Student: The target is an Ig-like domain-containing protein, with this sequence: MSFTITQNVKKVVSYPEFGASNDIVTEDVIVTYSASRVVSLDASGAAQVIFDVSVDGAKTIGTYVYSFEYSGTGSPIEEAERSLGNALAG

The starting antibody Fv is: VH: EVQLVESGPGLVQPSQSLSITCTVSGFSLTGAAIHWVRQSPGKGLEWLGVIRLLVEPNYNAAFISRLSITKDNSKSQVFFKMNSLQPNDTAVYYCDRLDFGEGGTAYWGQGTLVTVSA VL: DVLMTQSPLSLPVSLGDQASISCRSSQTIVSSDGYSYLEWYLQKPGQSPKLLIYKASDRLYGVPDRFSGSGSGTDFTLKISRVEAEDLGVYYCFQRSFYSSTFGGGTKLEIK

Backbone model:
């Protein structure tokens, strides 16, 4: 399961051989969030779901651990996707 | 029940700053995007900005130089600050939760009237 | 920012008439997921705006089926098949297909 949005995010170009980097700039990028698994869910409903984060044009997959209040019914993965989508793109 | 309640000063003197607090209940602020909108007799509804997860707030270009939106998720509060008010900033100010994707629901506060004295 | 232009500014009708309100954008309204996040609101005096239509054509639960939204690209239309007294007020279109959003200028639906 996944969703894709455009976000204005921070970008820095680095030169690892020299330990140097350019100034941080912002850029509009297409980002895909794909829920991977429930990391935790406690009796109070506090939940964490890990997302794979794919930025268009980037070679490696990032991750994001999303913390939210699970409702108690239905799939925690699906609820996490809807909740994160609302938080990022609403 | 989802609620948003705006609390503002009512009356502001010219050139001063406006601070409005949006207190939310019935949902976790962490999982929501909160928009600010105002309505004036001369301009109808104007979108002012939004605070979202992970990224800096987005602002209407006409307001970006004088507008700041912040929040405290643990207090369920969003803070709206606008500097250098003038009489034409007189309006009803709203905070809104606008959902994304299927279901397309919108939750509006009742609004708070802010009058900038002439 | 995207400009949203509504027409007409005022729409006088008799009860039972069909009403048609236009909203035009300065650029194509499409989000990265392929949908047009164009919404229609009705505001009655003394009330907060009420969402009627989202994603250009989808009616919110509880909105009467006499309301229909249509359009794509830069041209969007709200139609009311038979105007009732409760439909009077100011209609706004609202785009949120991008990270910044824009209201149209409003259309007042009023009795002739």
């Amino acid at each position: 399961m996944s969703f894709t949005i455009t976000q204005n995010v921070k970008k820095v170009v680095s030169y690892p051989e020299f330990g140097a980097s350019n100034d941080i700039v912002t850029e509009d990028v297409i980002v895909t969030y794909s829920a991977s698994r429930v990391v935790s869910l406690d009796a109070s409903g506090a939940a964490q779901v890990i997302f794979d984060v794919s930025v268009d044009g980037a070679k490696t997959i990032g991750t994001y651990v999303y913390s939210f209040e699970y409702s108690g019914t239905g799939s925690p993965i699906e609820e996490a996707e809807r909740s994160l989508g609302n938080a990022l793109a609403g | 029940e989802v609620q948003l309640v705006e609390s503002g000063p009512g009356l502001v003197q010219p050139s001063q700053s406006l601070s409005i607090t949006c207190t939310v209940s019935g949902f976790s602020l962490t999982g929501a995007a909160i928009h600010w909108v105002r309505q004036s007799p001369g301009k109808g509804l104007e979108w002012l900005g939004v605070i979202r997860l992970l990224v800096e707030p987005n602002y209407n270009a006409a307001f970006i130089s004088r507008l700041s939106i912040t929040k405290d998720n643990s207090k369920s509060q969003v803070f709206f600050k606008m500097n250098s008010l003038q009489p034409n900033d007189t309006a009803v100010y709203y905070c809104d939760r606008l959902d994304f994707g299927e279901g397309g629901t919108a939750y509006w506060g009742q609004g708070t009237l802010v009058t900038v004295s002439a | 920012d995207v400009l949203m232009t509504q027409s007409p500014l005022s729409l006088p009708v008799s009860l039972g008439d069909q009403a048609s309100i236009s909203c035009r954008s300065s650029q194509t309204i499409v989000s990265s997921d392929g949908y047009s996040y164009l919404e229609w609101y009705l505001q009655k005096p003394g009330q907060s705006p009420k969402l009627l239509i989202y994603k250009a054509s989808d009616r919110l639960y509880g909105v009467p089926d006499r309301f229909s939204g249509s359009g794509s690209g830069t041209d969007f239309t709200l139609k009311i098949s038979r105007v009732e007294a409760e439909d009077l007020g100011v209609y706004y279109c609202f785009q949120r297909s991008f990270y910044s959003s824009t209201f149209g200028g409003g259309t007042k639906l009023e009795i002739k």

Tutor: All structures and substitution effects here are inferred from computational predictions, and none is measured.

Student: With each chain numbered sequentially, the first round is heavy L98I/F100W. What do the original residues touch, and how does the change fare?

Tutor: Both sit in CDR-H3. Heavy L98 grazes target G90, while heavy F100 lies against target I5, G85 and A89 and makes a backbone hydrogen bond to N86. The pair is predicted to be beneficial and gives the new running best. Heavy W100 keeps those contacts and adds target F3, heavy I98 still only grazes G90, and heavy R52 gains a hydrogen bond to the target L88 backbone. The larger ring may cover more nonpolar surface, though either substitution could be responsible.

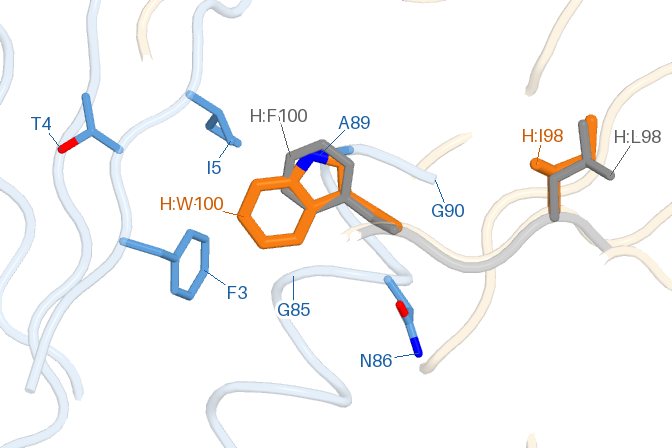
Heavy L98I/F100W, with old side chains in gray, new ones in orange, and target residues including F3, I5 and G90 in blue. The close-ups each come from a single predicted structure, whose polar contacts are dashed; only those that persist from model to model count as bonds in the text.

Student: What about heavy I98F/W100F/A106S, made from that design?

Tutor: Heavy I98 and W100 have the contacts just described, and heavy A106 has no stable contact. The predicted effect is negative. Heavy F100 stays by target G85, N86, A89 and G90 but misses F3 and I5, heavy F98 makes only glancing contacts, and heavy S106 makes no steady ones. Hydrogen bonds appear elsewhere, but the salt bridge from heavy E56 to target K10 disappears. The losses plausibly outweigh the gains.

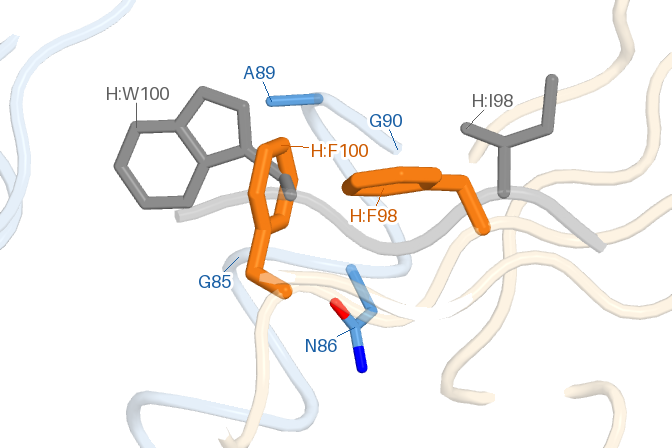
Heavy I98F/W100F near target N86, A89 and G90, with the old binder overlaid on the new pose.

Student: Heavy D99 rests against target N86, next to the tryptophan that reaches target F3 and I5. What does heavy D99T/W100V do?

Tutor: It is computed to be strongly unfavorable. Both new residues touch target N86, and heavy V100 retains A89 and the backbone hydrogen bond, but it loses target F3, I5 and G85. Valine is probably too short to span this patch, although removing the aspartate's charge may also matter.

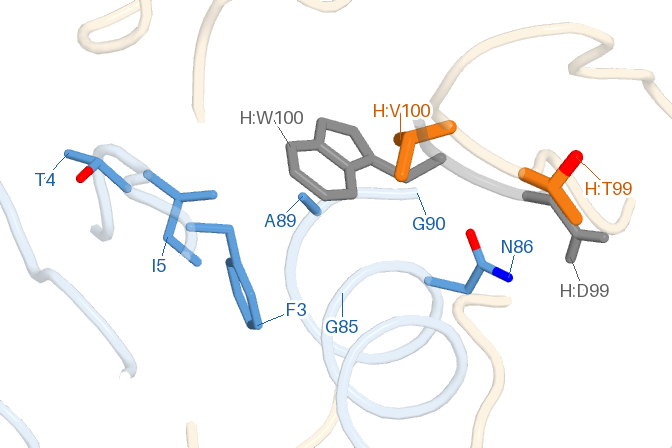
Heavy D99T/W100V beside target F3, I5, N86 and A89.

Student: How does heavy G31R/R52H/W100Y compare with the running best?

Tutor: Heavy G31 in CDR-H1 brushes target Y66, S83, N86 and A87. Heavy R52 in CDR-H2 hydrogen bonds to the target backbone at L88 and G90, and heavy W100 covers its nonpolar patch. The predicted effect is strongly negative. No reliable binding pose emerges, so the new contacts are unknown. Histidine may fall short of the backbone that arginine reaches, and arginine may crowd the glycine's site.

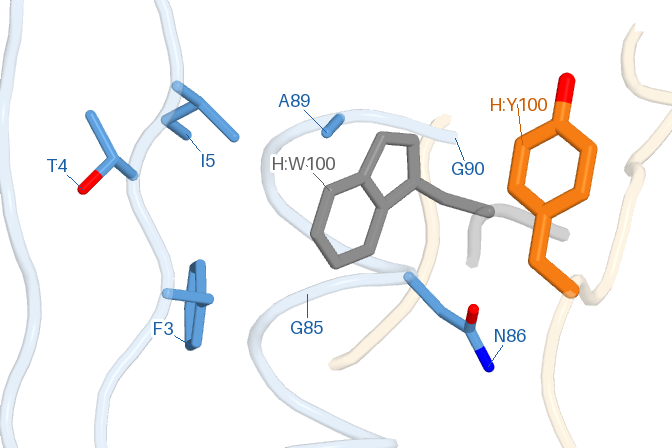
Heavy W100Y overlaid on the earlier pose, near target F3, I5 and A89.

Student: Heavy L54 in CDR-H2 sits against target Y64 and L88. What happens when it changes along with the tryptophan, in heavy L54N/W100A?

Tutor: That is predicted to be highly deleterious, and the antibody cannot be placed with confidence. A polar amide replaces leucine and a methyl group replaces the large aromatic side chain, which likely weakens two hydrophobic contacts at once.

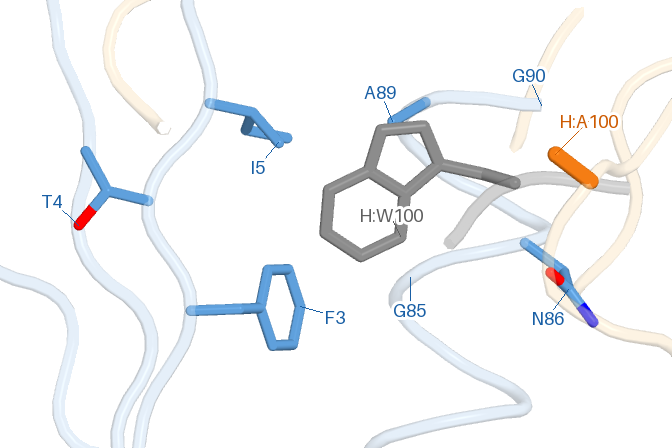
Heavy W100A superimposed on the earlier pose, with target F3, I5 and A89.

Student: Next is heavy I98V with light D33N. Heavy I98 grazes target G90, and light D33 in CDR-L1 grazes target T4.

Tutor: The combination is computed to be very unfavorable, with no dependable pose. It removes only a methylene group and a negative charge, and such faint original contacts do not explain so large an effect.

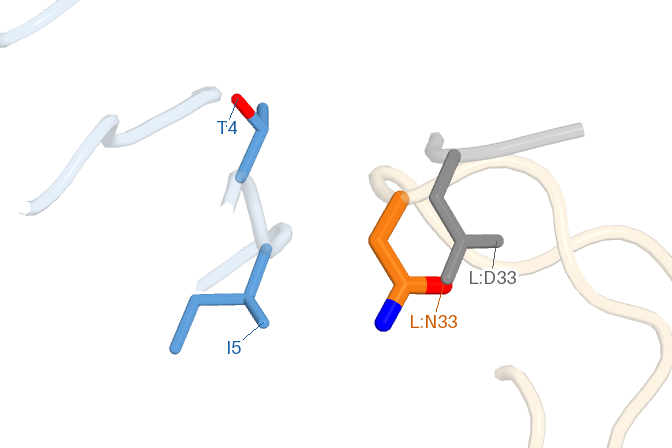
Light D33N on the earlier pose, beside target T4 and I5.

Student: And heavy R52W/E56Q? Heavy R52 bonds to the target backbone at L88 and G90, and heavy E56 pairs with target K10.

Tutor: The predicted effect is sharply negative, and the binding geometry is uncertain. Tryptophan lacks arginine's flexible reach and multiple hydrogen bond donors, while neutral glutamine cannot form a salt bridge. Either loss could account for the result.

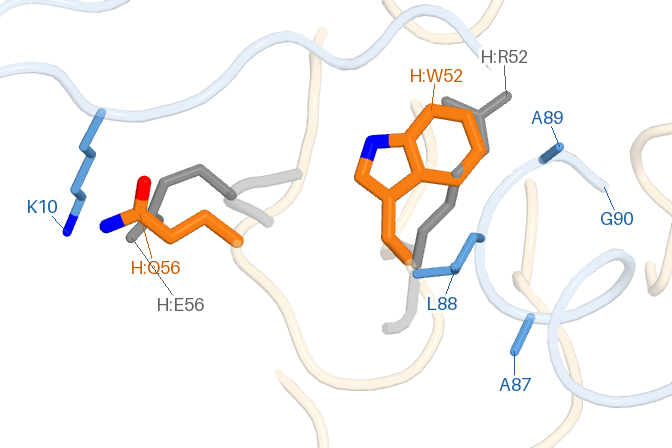
Heavy R52W/E56Q overlaid on the earlier pose, with target K10, L88 and G90.

Student: In CDR-H1, heavy G31 lightly touches target Y66 and the helix around S83, and heavy A33 rests on target G90. How does heavy G31E/A33T fare?

Tutor: It is predicted to be strongly deleterious, with no trustworthy contacts to inspect. Glutamate may be too long or too charged for its site, and branched threonine may not fit where alanine meets the end of the target chain.

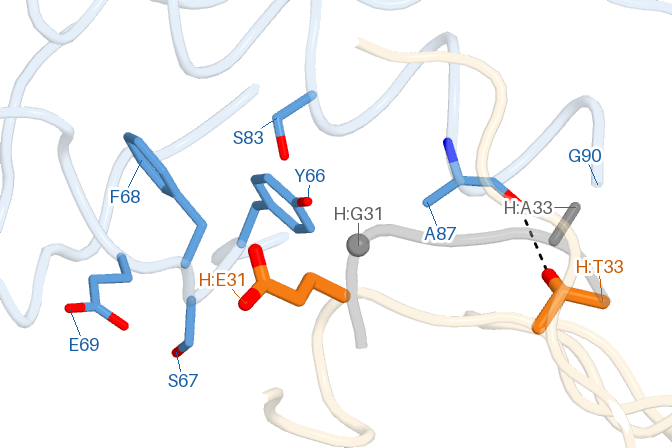
Heavy G31E/A33T near target Y66, S83, A87 and G90.

Student: Heavy A33L/R52P changes two residues that both contact target G90. What is the result?

Tutor: This round is computed to be highly unfavorable and yields no convincing complex. Proline cannot supply arginine's hydrogen bonds and may distort CDR-H2, while leucine may overfill the alanine's space.

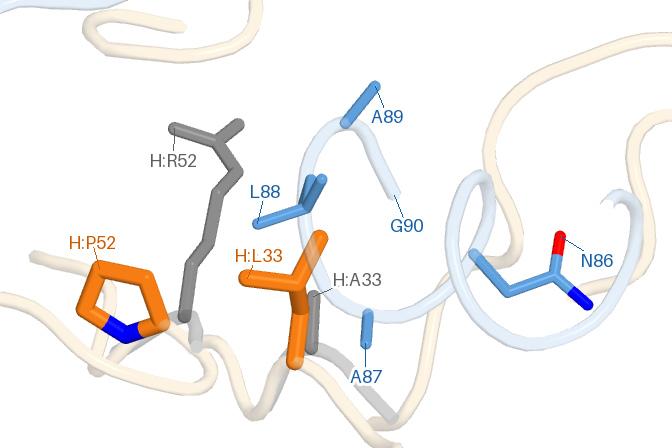
Heavy A33L/R52P placed on the earlier pose, alongside target N86 through G90.

Student: What about heavy R52Y/L53R with light S32A?

Tutor: Beside heavy R52 and its bonds to the target backbone, heavy L53 nestles among target Y64, Y66, A87 and L88, with a backbone hydrogen bond to A87. Light S32 hydrogen bonds to target T6 and touches I30. A large negative effect is predicted, and the pose is unresolved. Putting a charge in the leucine's hydrophobic site is probably costly, but the other substitutions may sacrifice hydrogen bonds too.

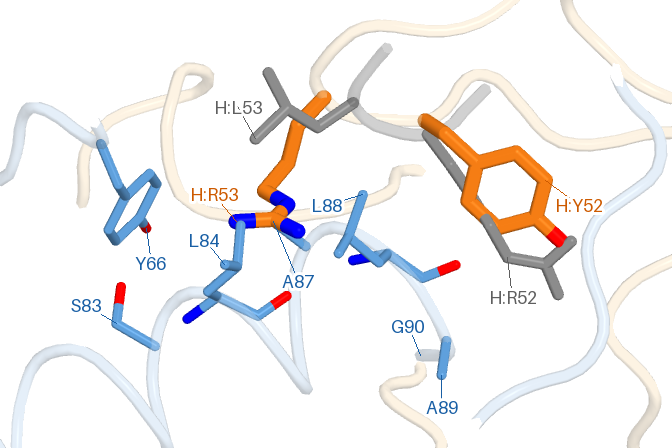
Heavy R52Y/L53R on the earlier pose, near target Y66, A87, L88 and G90.

Student: Heavy A33 lies against target G90, and heavy E56 forms the salt bridge to target K10. What does heavy A33F/E56S give?

Tutor: The pair is predicted to be severely deleterious, again without a reliable pose. Serine cannot keep the charge pairing, and phenylalanine may clash. Threonine, leucine and phenylalanine at heavy position 33 all occur in unfavorable designs, which suggests limited room, although none is tested alone.

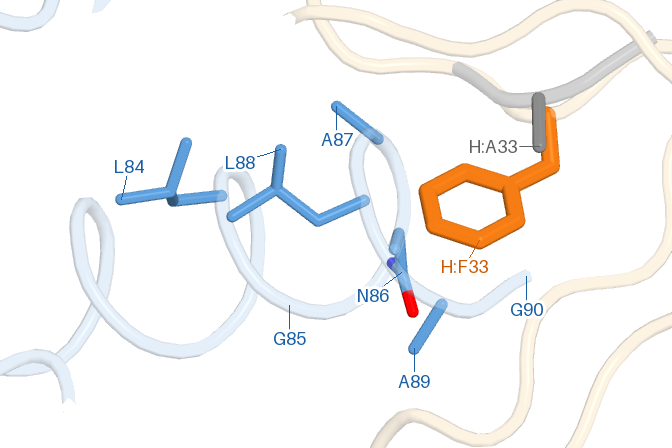
Heavy A33F superimposed on the earlier pose, beside target L84 through G90.

Student: Then comes heavy H35Y/L53Y/L54P. Heavy H35 hydrogen bonds to the target G90 backbone, and both leucines contact target Y64 and L88.

Tutor: These are computed to be strongly unfavorable together, leaving the antibody's placement uncertain. The tyrosines may be too bulky for their sites, and proline could bend the loop away from the hydrophobic surface.

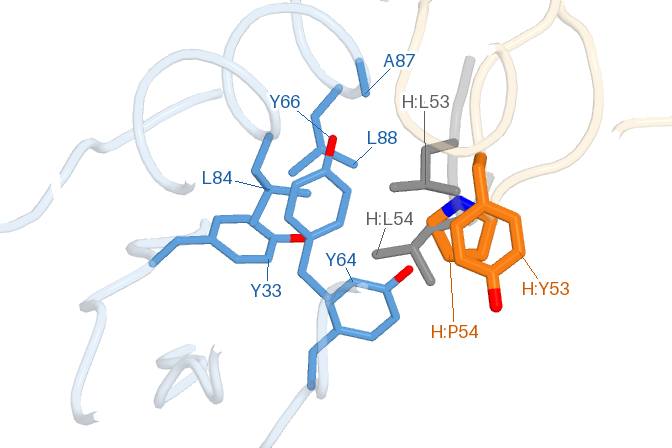
Heavy L53Y/L54P overlaid on the earlier pose, with target Y64, Y66 and L88.

Student: How about heavy V50F/L54R/D99Y? Heavy V50 skims target G90, heavy L54 meets target Y64 and L88, and heavy D99 meets target N86.

Tutor: The predicted effect is very negative, and no clear pose results. Arginine may suit the leucine's nonpolar surroundings poorly, and two added rings could crowd the end of the target helix. The running best is still the design from the first round.

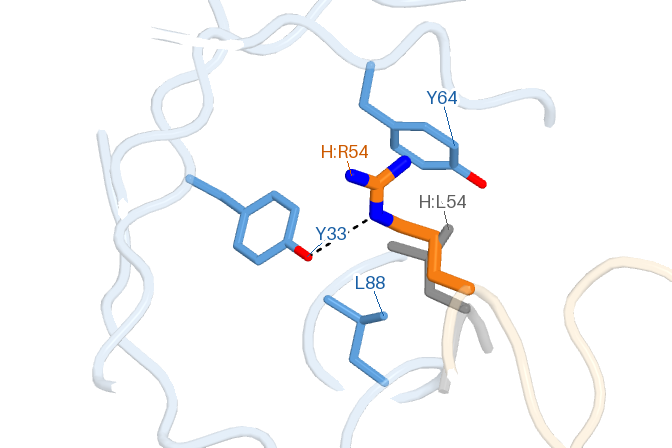
Heavy L54R beside target Y33, Y64 and L88.

Student: What happens with heavy T105I and light S97A/Y99P?

Tutor: Heavy T105 in CDR-H3 and light S97 in CDR-L3 have no lasting target contact, while light Y99 lies against target N8 and D28. The set is computed to be favorable and becomes the running best. Light P99 keeps both contacts and adds target Q7, and the other two new residues still make no steady contact. Heavy I98 now settles against target G90, though heavy R52 loses its hydrogen bond to target L88. Proline may shape the loop to fit the target strand, but its contribution cannot be separated from the others.

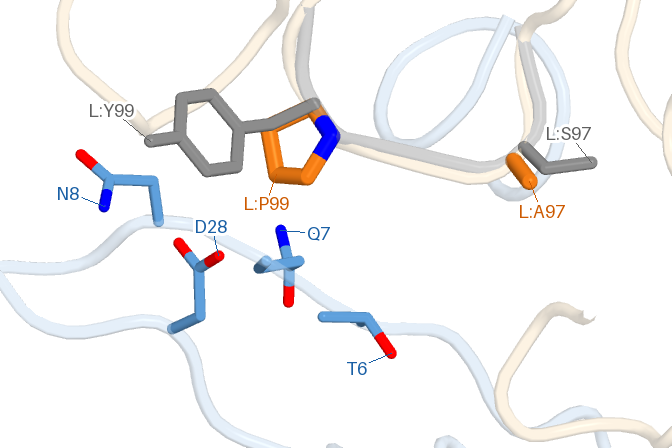
Light S97A/Y99P with target T6, Q7, N8 and D28.

Student: From that design, what does heavy A32S/R97Y do? Heavy A32 brushes target N86 and A87, and heavy R97 has no stable contact.

Tutor: It is predicted to be strongly deleterious. Neither new residue holds a target contact. Heavy L54 gains target Y33, but heavy L53 loses its backbone bond to target A87, and heavy I98 and D99 lose their packing against target G90 and N86. The original residues may therefore support the loops that do make contact.

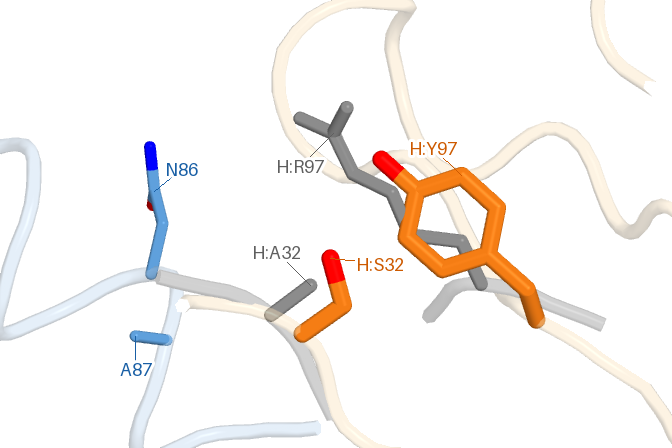
Heavy A32S/R97Y with target N86 and A87.

Student: And heavy T30V/G31S? Heavy T30 grazes target S67 and A87, and heavy G31 grazes target Y66, S83, N86 and A87.

Tutor: The predicted effect is positive, so both join the running best. Heavy V30 keeps the same faint contacts, while heavy S31 hydrogen bonds to target Y66 and S83. A small hydroxyl side chain seems to fit where arginine and glutamate may be too large, though valine could also contribute.

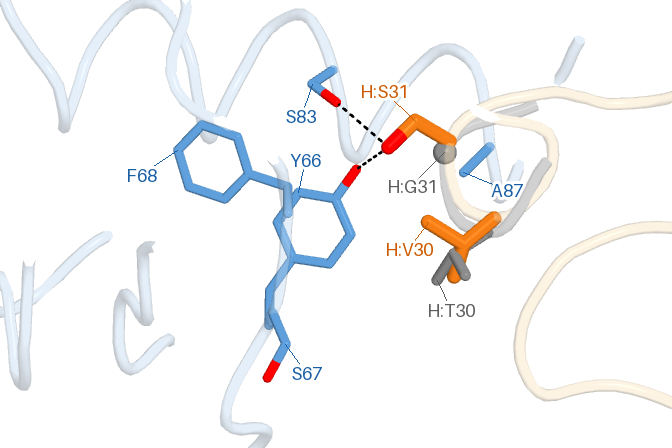
Heavy T30V/G31S near target Y66, S67, S83 and A87.

Student: What about heavy S31G/I98L with light L60A? Heavy S31 has those two hydrogen bonds, heavy I98 rests on target G90, and light L60 in CDR-L2 has no steady contact.

Tutor: This is computed to be unfavorable, and the running best stands. Heavy G31 loses both bonds, heavy L98 only skims target G90, and light A60 gains no stable contact. Heavy N58 also loses a hydrogen bond to target N8, and light S32 loses contacts with target T4 and I5. This fits a useful role for the serine and isoleucine without isolating either.

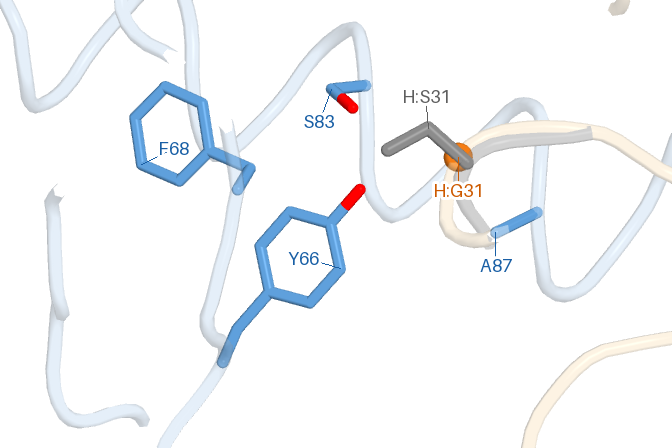
Heavy S31G beside target Y66, F68, S83 and A87.

Student: Which design is best overall?

Tutor: It carries heavy T30V/G31S/L98I/F100W/T105I and light S97A/Y99P. Together these are predicted to be strongly beneficial relative to the start, and the interface is modelled with confidence. Its sequence is: VH: EVQLVESGPGLVQPSQSLSITCTVSGFSLVSAAIHWVRQSPGKGLEWLGVIRLLVEPNYNAAFISRLSITKDNSKSQVFFKMNSLQPNDTAVYYCDRIDWGEGGIAYWGQGTLVTVSA VL: DVLMTQSPLSLPVSLGDQASISCRSSQTIVSSDGYSYLEWYLQKPGQSPKLLIYKASDRLYGVPDRFSGSGSGTDFTLKISRVEAEDLGVYYCFQRAFPSSTFGGGTKLEIK

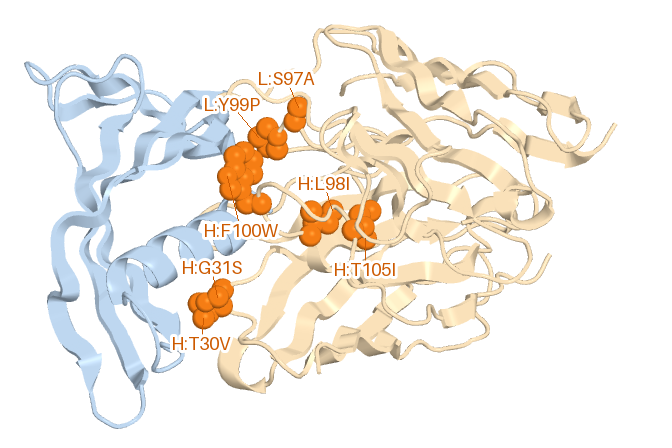
The final complex, with the target in pale blue, the binder in pale orange and side chains that differ from the start as orange spheres.

Student: So what does this target want from a binder?

Tutor: The predictions favor a heavy chain fitted around the target's terminal helix and G90. Heavy L53 and L54 supply nonpolar side chains against target Y64 and L88, and a large aromatic, heavy W100, covers target I5, G85 and A89. At target G90, they favor small heavy A33, aliphatic heavy I98, and hydrogen bonds from heavy H35 and R52.

Around that core, they favor a small hydroxyl at heavy 31 for target Y66 and S83, an acid at heavy 56 for target K10, and heavy N58 and D99 beside target N8 and N86 respectively. Light S32 and P99 add compact contacts along the target strands.

They disfavor bulk at heavy 33, long charged residues at heavy 31, polar or charged replacements for the two leucines, shrinking heavy W100 and replacing heavy R52. Even residues with little contact, such as heavy A32 and R97, call for care. Because every round combines substitutions, each of these preferences remains an inference.